# A nanobody against a thioesterase-like protein

The surface this nanobody covers is made of a helix, the loop that follows it and the neighbouring strands, with exposed hydrophobic side chains lying among polar and charged ones. It belongs to a fluoroacetyl-CoA-specific thioesterase-like domain-containing protein from a Chloroflexota bacterium.

Target sequence: MIGLMEITSHRSVERLLPEGHTTVGYEVHVRHLAPTAPGATIEVTTRLTEVKGNKLYFDVECREGDKLLGSGIHKRAIVPADF

Starting nanobody: QVQLQESGGGLVQPGGSLRLSCAASGSISILFNMGWYRQTPGNQRELVATIFIGDLTEYADSLKGRFTISRENAENTVYLQMNSLKPEDTAIYYCKYLEVITTYTDRDYWGQGTQVTVSS

Predicted starting complex, target first:
């Protein structure tokens, strides 16, 4: 769940970055609201809510169909890709 | 739908300065870049400067040091400060707005352009 939230958030802004830059996650504040069965299909949604300097703030959630499995906030920073 | 309004063009003598403005309005996304391009008759539009999310900037190599792109905080307005203008800088200057709609889809918007003429 958390790893997919980070991957989805990273990809959502990738095309808005200059060449040679990427983002790195530095904070995750997520509540686990329900367990997930092995092999279940889950959907992660991320939404960029704020940009402050090189910091990016996301709302994240994870669902299995109608069931909310988790939700919270994820923070990323813009950095040079080969630092 | 995004509308772009450029302003600040005009006639200036060589060595002079101009400041272009581009205001974006309508359904503005947080997921966007803005920039300036210029075009002379018979040529393709060429990049002048881009300001990315996080206020990172890039410039055409030949213009670095003379032109500065900036953005007002919490504003959907970008500026191009043009100093030490030369006759070769004469062109129509276009504002560009790039937004990401989905992970796989983006959209470009262009202003109508503002004429900059550098002549004695």
């Amino acid at each position: 769940m958390i790893g997919l939230m980070e991957i989805t958030s990273h990809r959502s802004v990738e095309r808005l970055l200059p060449e040679g830059h990427t983002t790195v996650g530095y904070e995750v504040h997520v509540r686990h609201l329900a367990p997930t069965a092995p092999g279940a299909t889950i959907e992660v949604t991320t939404r960029l809510t704020e940009v402050k300097g090189n910091k990016l703030y996301f709302d994240v959630e994870c669902r299995e169909g109608d069931k909310l499995l988790g939700s919270g906030i994820h923070k990323r920073a813009i950095v040079p890709a080969d630092f | 739908q995004v509308q772009l309004q450029e302003s600040g063009g005009g006639l200036v003598q060589p060595g002079g300065s101009l400041r272009l403005s581009c205001a974006a309005s309508g359904s503005i996304s947080i997921l966007f870049n803005m920039g300036w391009y210029r075009q002379t008759p018979g040529n393709q539009r060429e990049l002048v400067a881009t300001i990315f999310i996080g206020d990172l900037t890039e410039y055409a190599d030949s213009l670095k040091g003379r032109f500065t792109i900036s953005r007002e905080n919490a504003e959907n307005t970008v500026y191009l400060q043009m100093n030490s203008l030369k006759p070769e800088d004469t062109a129509i200057y276009y504002c560009k707005y790039l937004e990401v709609i989905t992970t796989y889809t983006d959209r470009d918007y262009w202003g109508q352009g503002t004429q900059v003429t550098v002549s004695s």

All structures and binding outcomes here are computational estimates, and none has been measured. Numbering is sequential along each chain and follows no antibody scheme. Each candidate is made from the incumbent, the best design so far, and every replacement is in the binder.

## CDR2 and CDR3 along the helix and loop

Glu58Lys leaves computed binding about the same. The binder's glutamate rests against target Pro18, whereas the lysine finds no lasting partner, so that contact appears dispensable here. The starting design remains the incumbent.

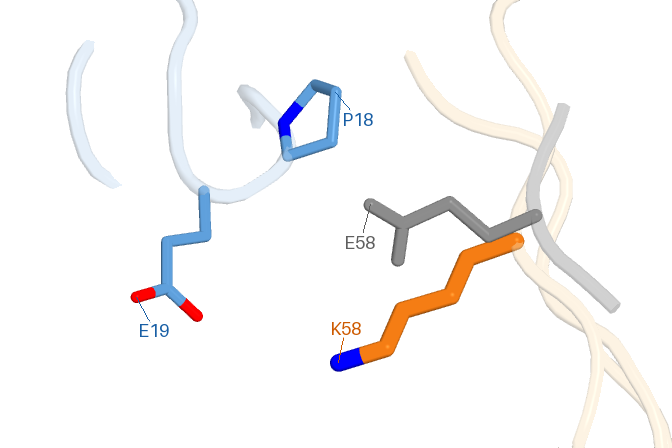
Glu58Lys near target Pro18 and Glu19, with the old side chain gray, the new one orange and target residues blue. Throughout, dashed lines are the polar contacts of just the one model drawn; a bond that most other predictions lack is treated as absent in the text.

Thr105Gly is predicted to bind more weakly. The threonine makes a backbone hydrogen bond to target Arg15. Glycine keeps the backbone atoms but adds flexibility, which may unsettle CDR3, although this candidate cannot be placed reliably on the target.

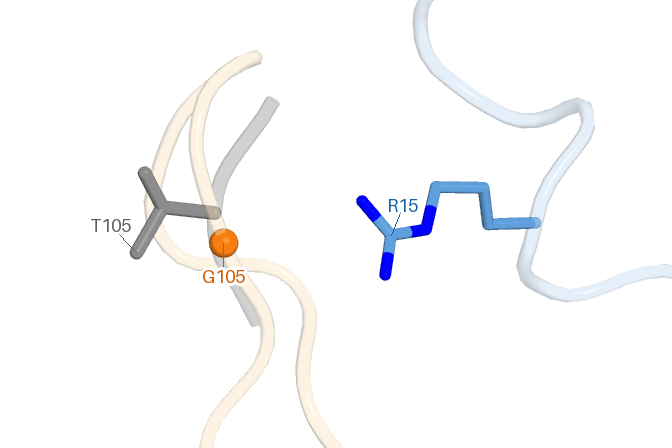
Thr105Gly beside target Arg15.

Val100Ile, Thr102Leu, Tyr104Lys and Asp106Tyr together have a negative predicted effect. All four original residues meet target Arg15, Tyr104 only faintly and Asp106 through a salt bridge. Removing that acid while adding a lysine plausibly suits an arginine poorly, but the new arrangement is uncertain and no single replacement can be blamed.

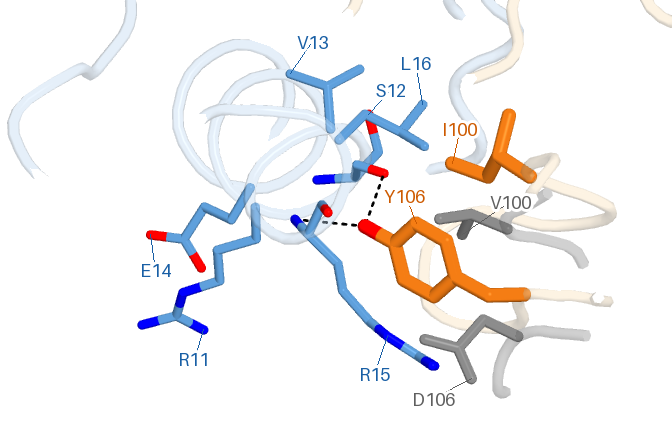
Asp106Tyr and Val100Ile along target residues Arg11 to Leu16.

With Phe52His, Ile53Leu, Val100Pro and Thr103Asp, computed binding goes down. In the incumbent, Phe52, Ile53 and Val100 cover the target's nonpolar stretch from Leu16 to Pro18, and Thr103 meets target Arg11 and Arg15. Added polarity or a proline-constrained loop could disturb this, but the model is too uncertain to tell.

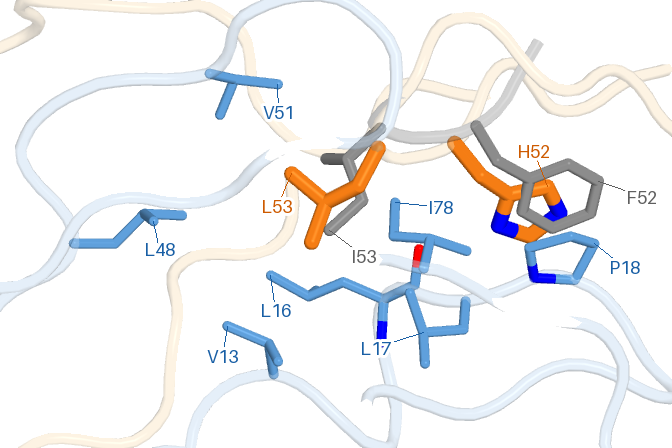
Ile53Leu and Phe52His among target Val13, Leu16, Leu17 and Pro18.

## CDR1 at the strand, with CDR3

The candidate carrying Ile30Lys, Leu31Val, Val100Glu and Tyr104Trp is predicted to bind about as well as the incumbent and is not kept. Binder position 30 trades packing against target Leu48, Glu50 and Val51 for a hydrogen bond to the backbone of target Thr49. The new valine reaches target Val51 and the tryptophan meets target Arg11, but the glutamate only grazes the helix, and CDR3 loses backbone hydrogen bonds to target Arg15. Gains and losses may cancel.

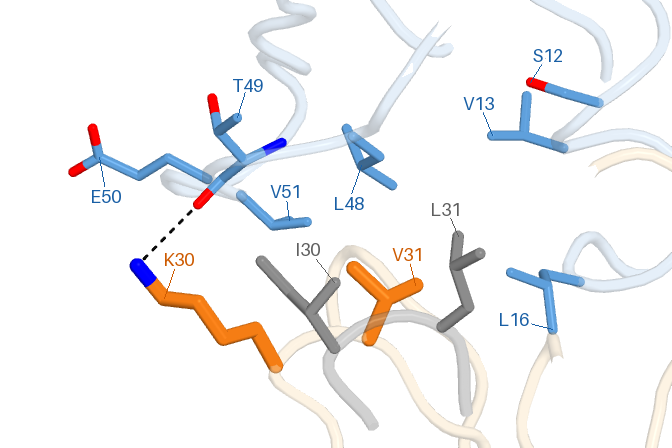
Leu31Val and Ile30Lys near target Leu16 and the stretch from Leu48 to Val51.

## CDR2 around target Pro18

Leu56Arg is inferior by the score. The binder's leucine lies against target Pro18 and His21. The arginine candidate has no dependable placement, but a long, charged side chain is probably a poor substitute for that compact nonpolar contact.

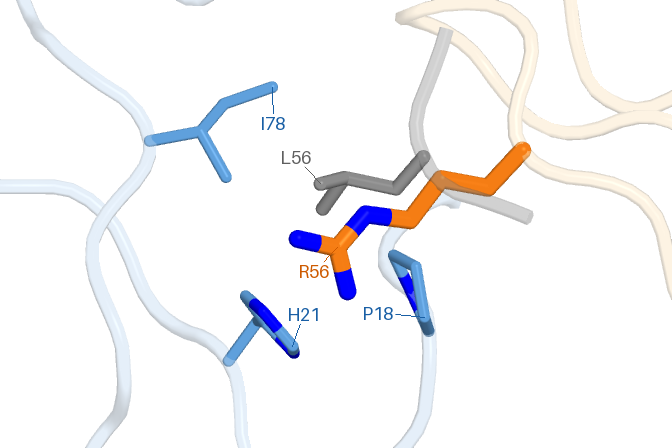
Leu56Arg with target Pro18, His21 and Ile78.

Phe52Asp is predicted to bind worse. The phenylalanine ring covers target Leu17 and Pro18, whose side chains offer a carboxylate nothing in exchange for the water it would shed. This is an inference, since the aspartate's contacts are unresolved.

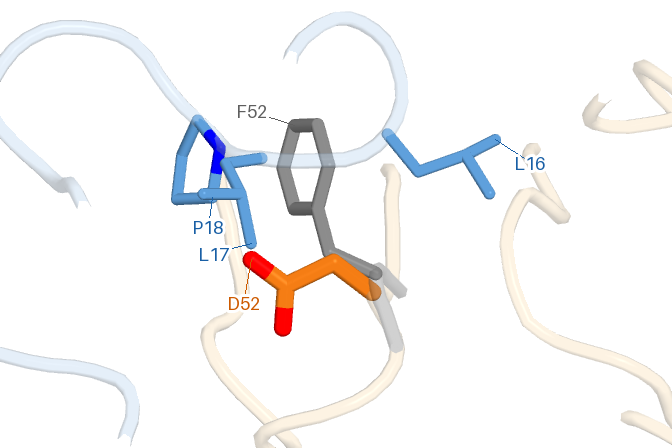
Phe52Asp, laid onto the earlier design's pose, with target Leu16, Leu17 and Pro18.

Phe52Ile lowers computed binding, and the model settles on no trustworthy complex. Isoleucine is nonpolar, so hydrophobicity alone seems insufficient over target Leu17 and Pro18. The broad, flat face of phenylalanine may be what fits.

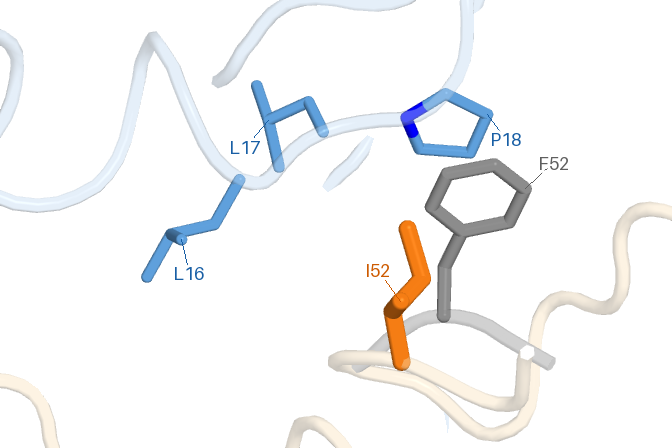
Phe52Ile beside target Leu16, Leu17 and Pro18.

For Gly54Asn, the predicted effect is negative. The glycine only skims target Val51, Gly53 and Ile78, and the asparagine's position is uncertain, so contacts do not explain the result. The loop may need glycine's small size or backbone freedom. The starting design is still the incumbent.

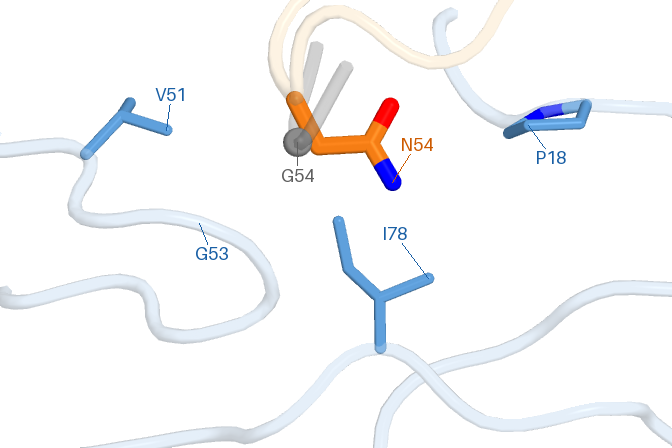
Gly54Asn with target Pro18, Val51, Gly53 and Ile78.

## CDR1 and CDR2 around target Leu16

Phe32Gln is predicted to bind far more tightly and becomes the incumbent. Where phenylalanine merely brushes target Leu16, glutamine packs against it. Binder Phe52 now also reaches that leucine, binder Ile53 gains target Ile78 while losing Val13, and binder Glu58 hydrogen-bonds to the backbone of target Glu19. Binder Leu31 lets go of target Leu16 and Leu48. The benefit may therefore come from a resettling of the whole interface more than from glutamine's own chemistry.

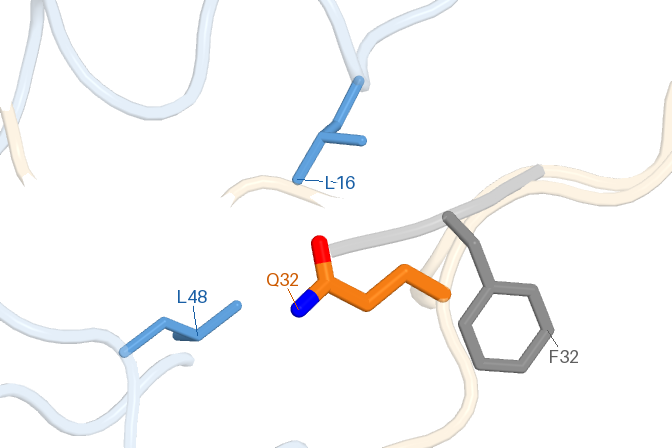
Phe32Gln with target Leu16 and Leu48.

Ile53Leu makes no appreciable difference to predicted binding, and isoleucine stays. The leucine keeps target Leu16 and Leu56 but exchanges target Leu17 and Ile78 for Val13. Its backbone gains a hydrogen bond with that of target Leu16 as binder Asn33 loses one. This hydrophobic patch seems to accept either isomer.

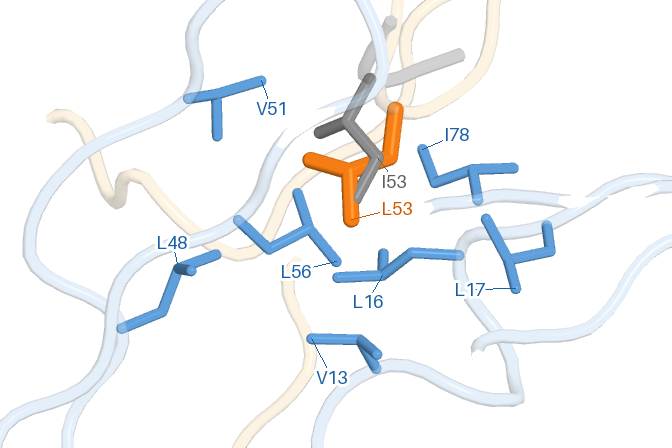
Ile53Leu among target Val13, Leu16, Leu17, Leu56 and Ile78.

Combining Gln32Phe, Asn33Ser, Asp55Asn and Asp106Glu sends computed binding sharply down. Binder positions 32 and 33 both slacken on target Leu16, and serine lacks asparagine's hydrogen bond to its backbone. Binder Glu106 retains the salt bridge with target Arg15, and position 55 has no stable contact either way. The CDR1 pair is the likelier cause, especially as it undoes Phe32Gln, though neither replacement is tested separately here.

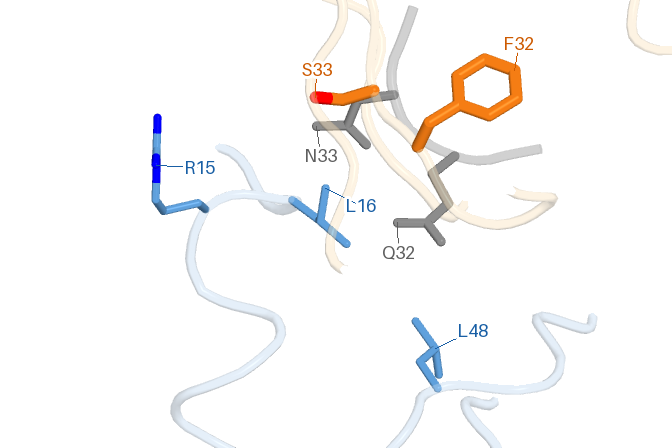
Gln32Phe and Asn33Ser near target Arg15, Leu16 and Leu48.

Leu56Ser is predicted to bind more weakly. Serine loses target His21 and hardly reaches Pro18, while binder Phe52 and Ile53 also shed contacts. Taken with the arginine result, this suggests that binder position 56 needs nonpolar bulk to help seat CDR2.

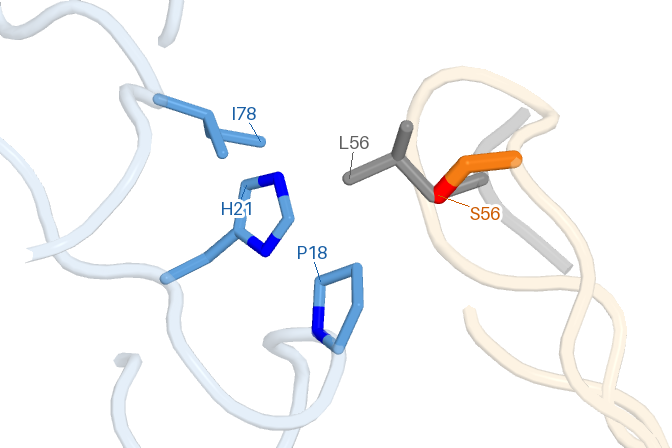
Leu56Ser with target Pro18, His21 and Ile78.

## CDR1 and CDR3 between helix and strand

Leu31Pro, Gln32Phe, Thr102Gly and Asp106Leu are together superior by the score, and all four are carried forward. Proline meets target Val51 where leucine had no steady partner, and phenylalanine now lies against target Leu16 and Leu48. Glycine, like the threonine before it, only brushes the strand. Binder Leu106 packs against target Arg15 without a salt bridge, while binder Tyr104 gains target Arg11 and Ser12 and a backbone hydrogen bond to Arg15.

The new packing apparently outweighs the losses, which include the hydrogen bond from binder Glu58. No replacement earns the credit alone, but the salt bridge is evidently optional here, and the value of phenylalanine at position 32 seems to depend on its surroundings.

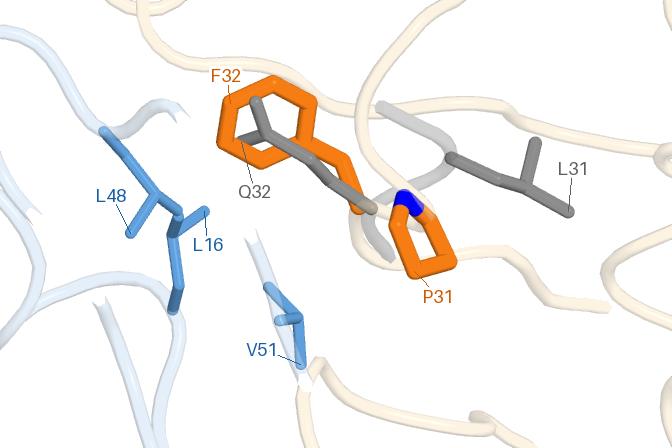
Gln32Phe and Leu31Pro with target Leu16, Leu48 and Val51.

With Val100Leu, computed binding goes up, giving a new incumbent. Valine contacts target Leu16, and the longer leucine spans both Leu16 and Ser12, probably filling the space along the helix better. Binder Leu106 also reaches target Leu16, binder Thr103 pairs backbones with target Thr46, and binder Glu58 regains its hydrogen bond to target Glu19.

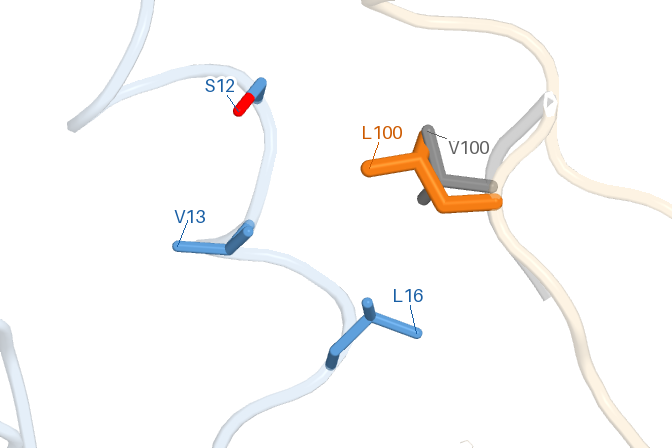
Val100Leu beside target Ser12, Val13 and Leu16.

## CDR1 and CDR2 across strand and loop

The candidate with Pro31Leu, Ile53Val, Leu56Pro and Glu58Asp is predicted to bind worse and is set aside. Binder positions 31 and 58 lose steady contact. The valine gives up target Leu17 and Leu56 while gaining Val51, and the proline keeps target Pro18 but not His21. Shorter reach across CDR2 is a plausible cause, though the individual effects cannot be separated.

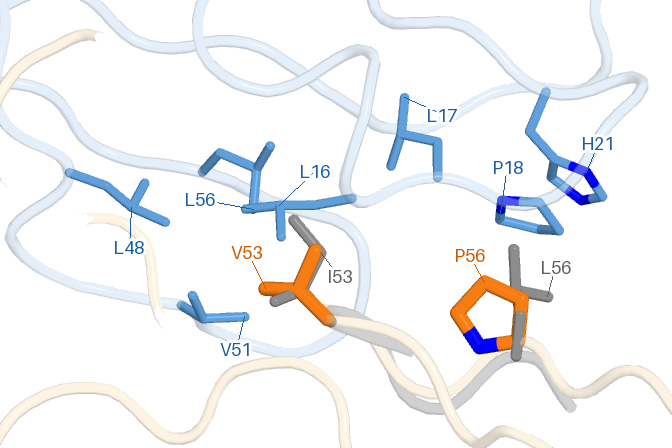
Ile53Val and Leu56Pro among target Leu16, Leu17, Pro18, His21, Val51 and Leu56.

## The whole interface

The best design carries Leu31Pro, Val100Leu, Thr102Gly and Asp106Leu, with position 32 back at its original phenylalanine. It is predicted to bind far better than the start, and its interface is modelled with confidence.

Its sequence: QVQLQESGGGLVQPGGSLRLSCAASGSISIPFNMGWYRQTPGNQRELVATIFIGDLTEYADSLKGRFTISRENAENTVYLQMNSLKPEDTAIYYCKYLELIGTYTLRDYWGQGTQVTVSS

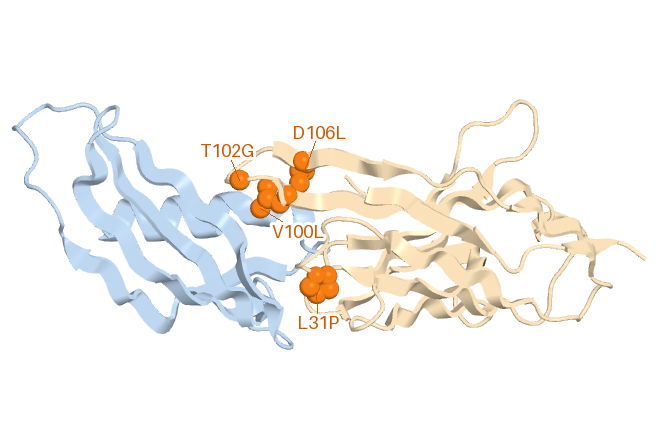
The whole final complex, with the target pale blue, the binder pale orange and side chains that differ from the start as orange spheres.

The predictions favor a binder that surrounds target Leu16 with mostly nonpolar side chains from all three loops: Phe32, Phe52, Ile53, Leu98, Leu100 and Leu106, with Asn33 hydrogen-bonding to the target backbone. In CDR2 they favor phenylalanine at 52, isoleucine or leucine at 53, glycine at 54 and leucine at 56. In CDR3, leucine is preferred to valine at 100, Tyr104 lies along the target helix and Thr103 bonds to the strand. Binder Ile30 and Pro31 cover the strand further along, and the choice between glutamine and phenylalanine at 32 appears to depend on context.

The predictions argue against aspartate or isoleucine at binder position 52, charged or small polar residues at 56, asparagine at 54 and glycine at 105. Overall, they favor close nonpolar packing supported by hydrogen bonds to the target backbone, with no requirement for an acid opposite target Arg15.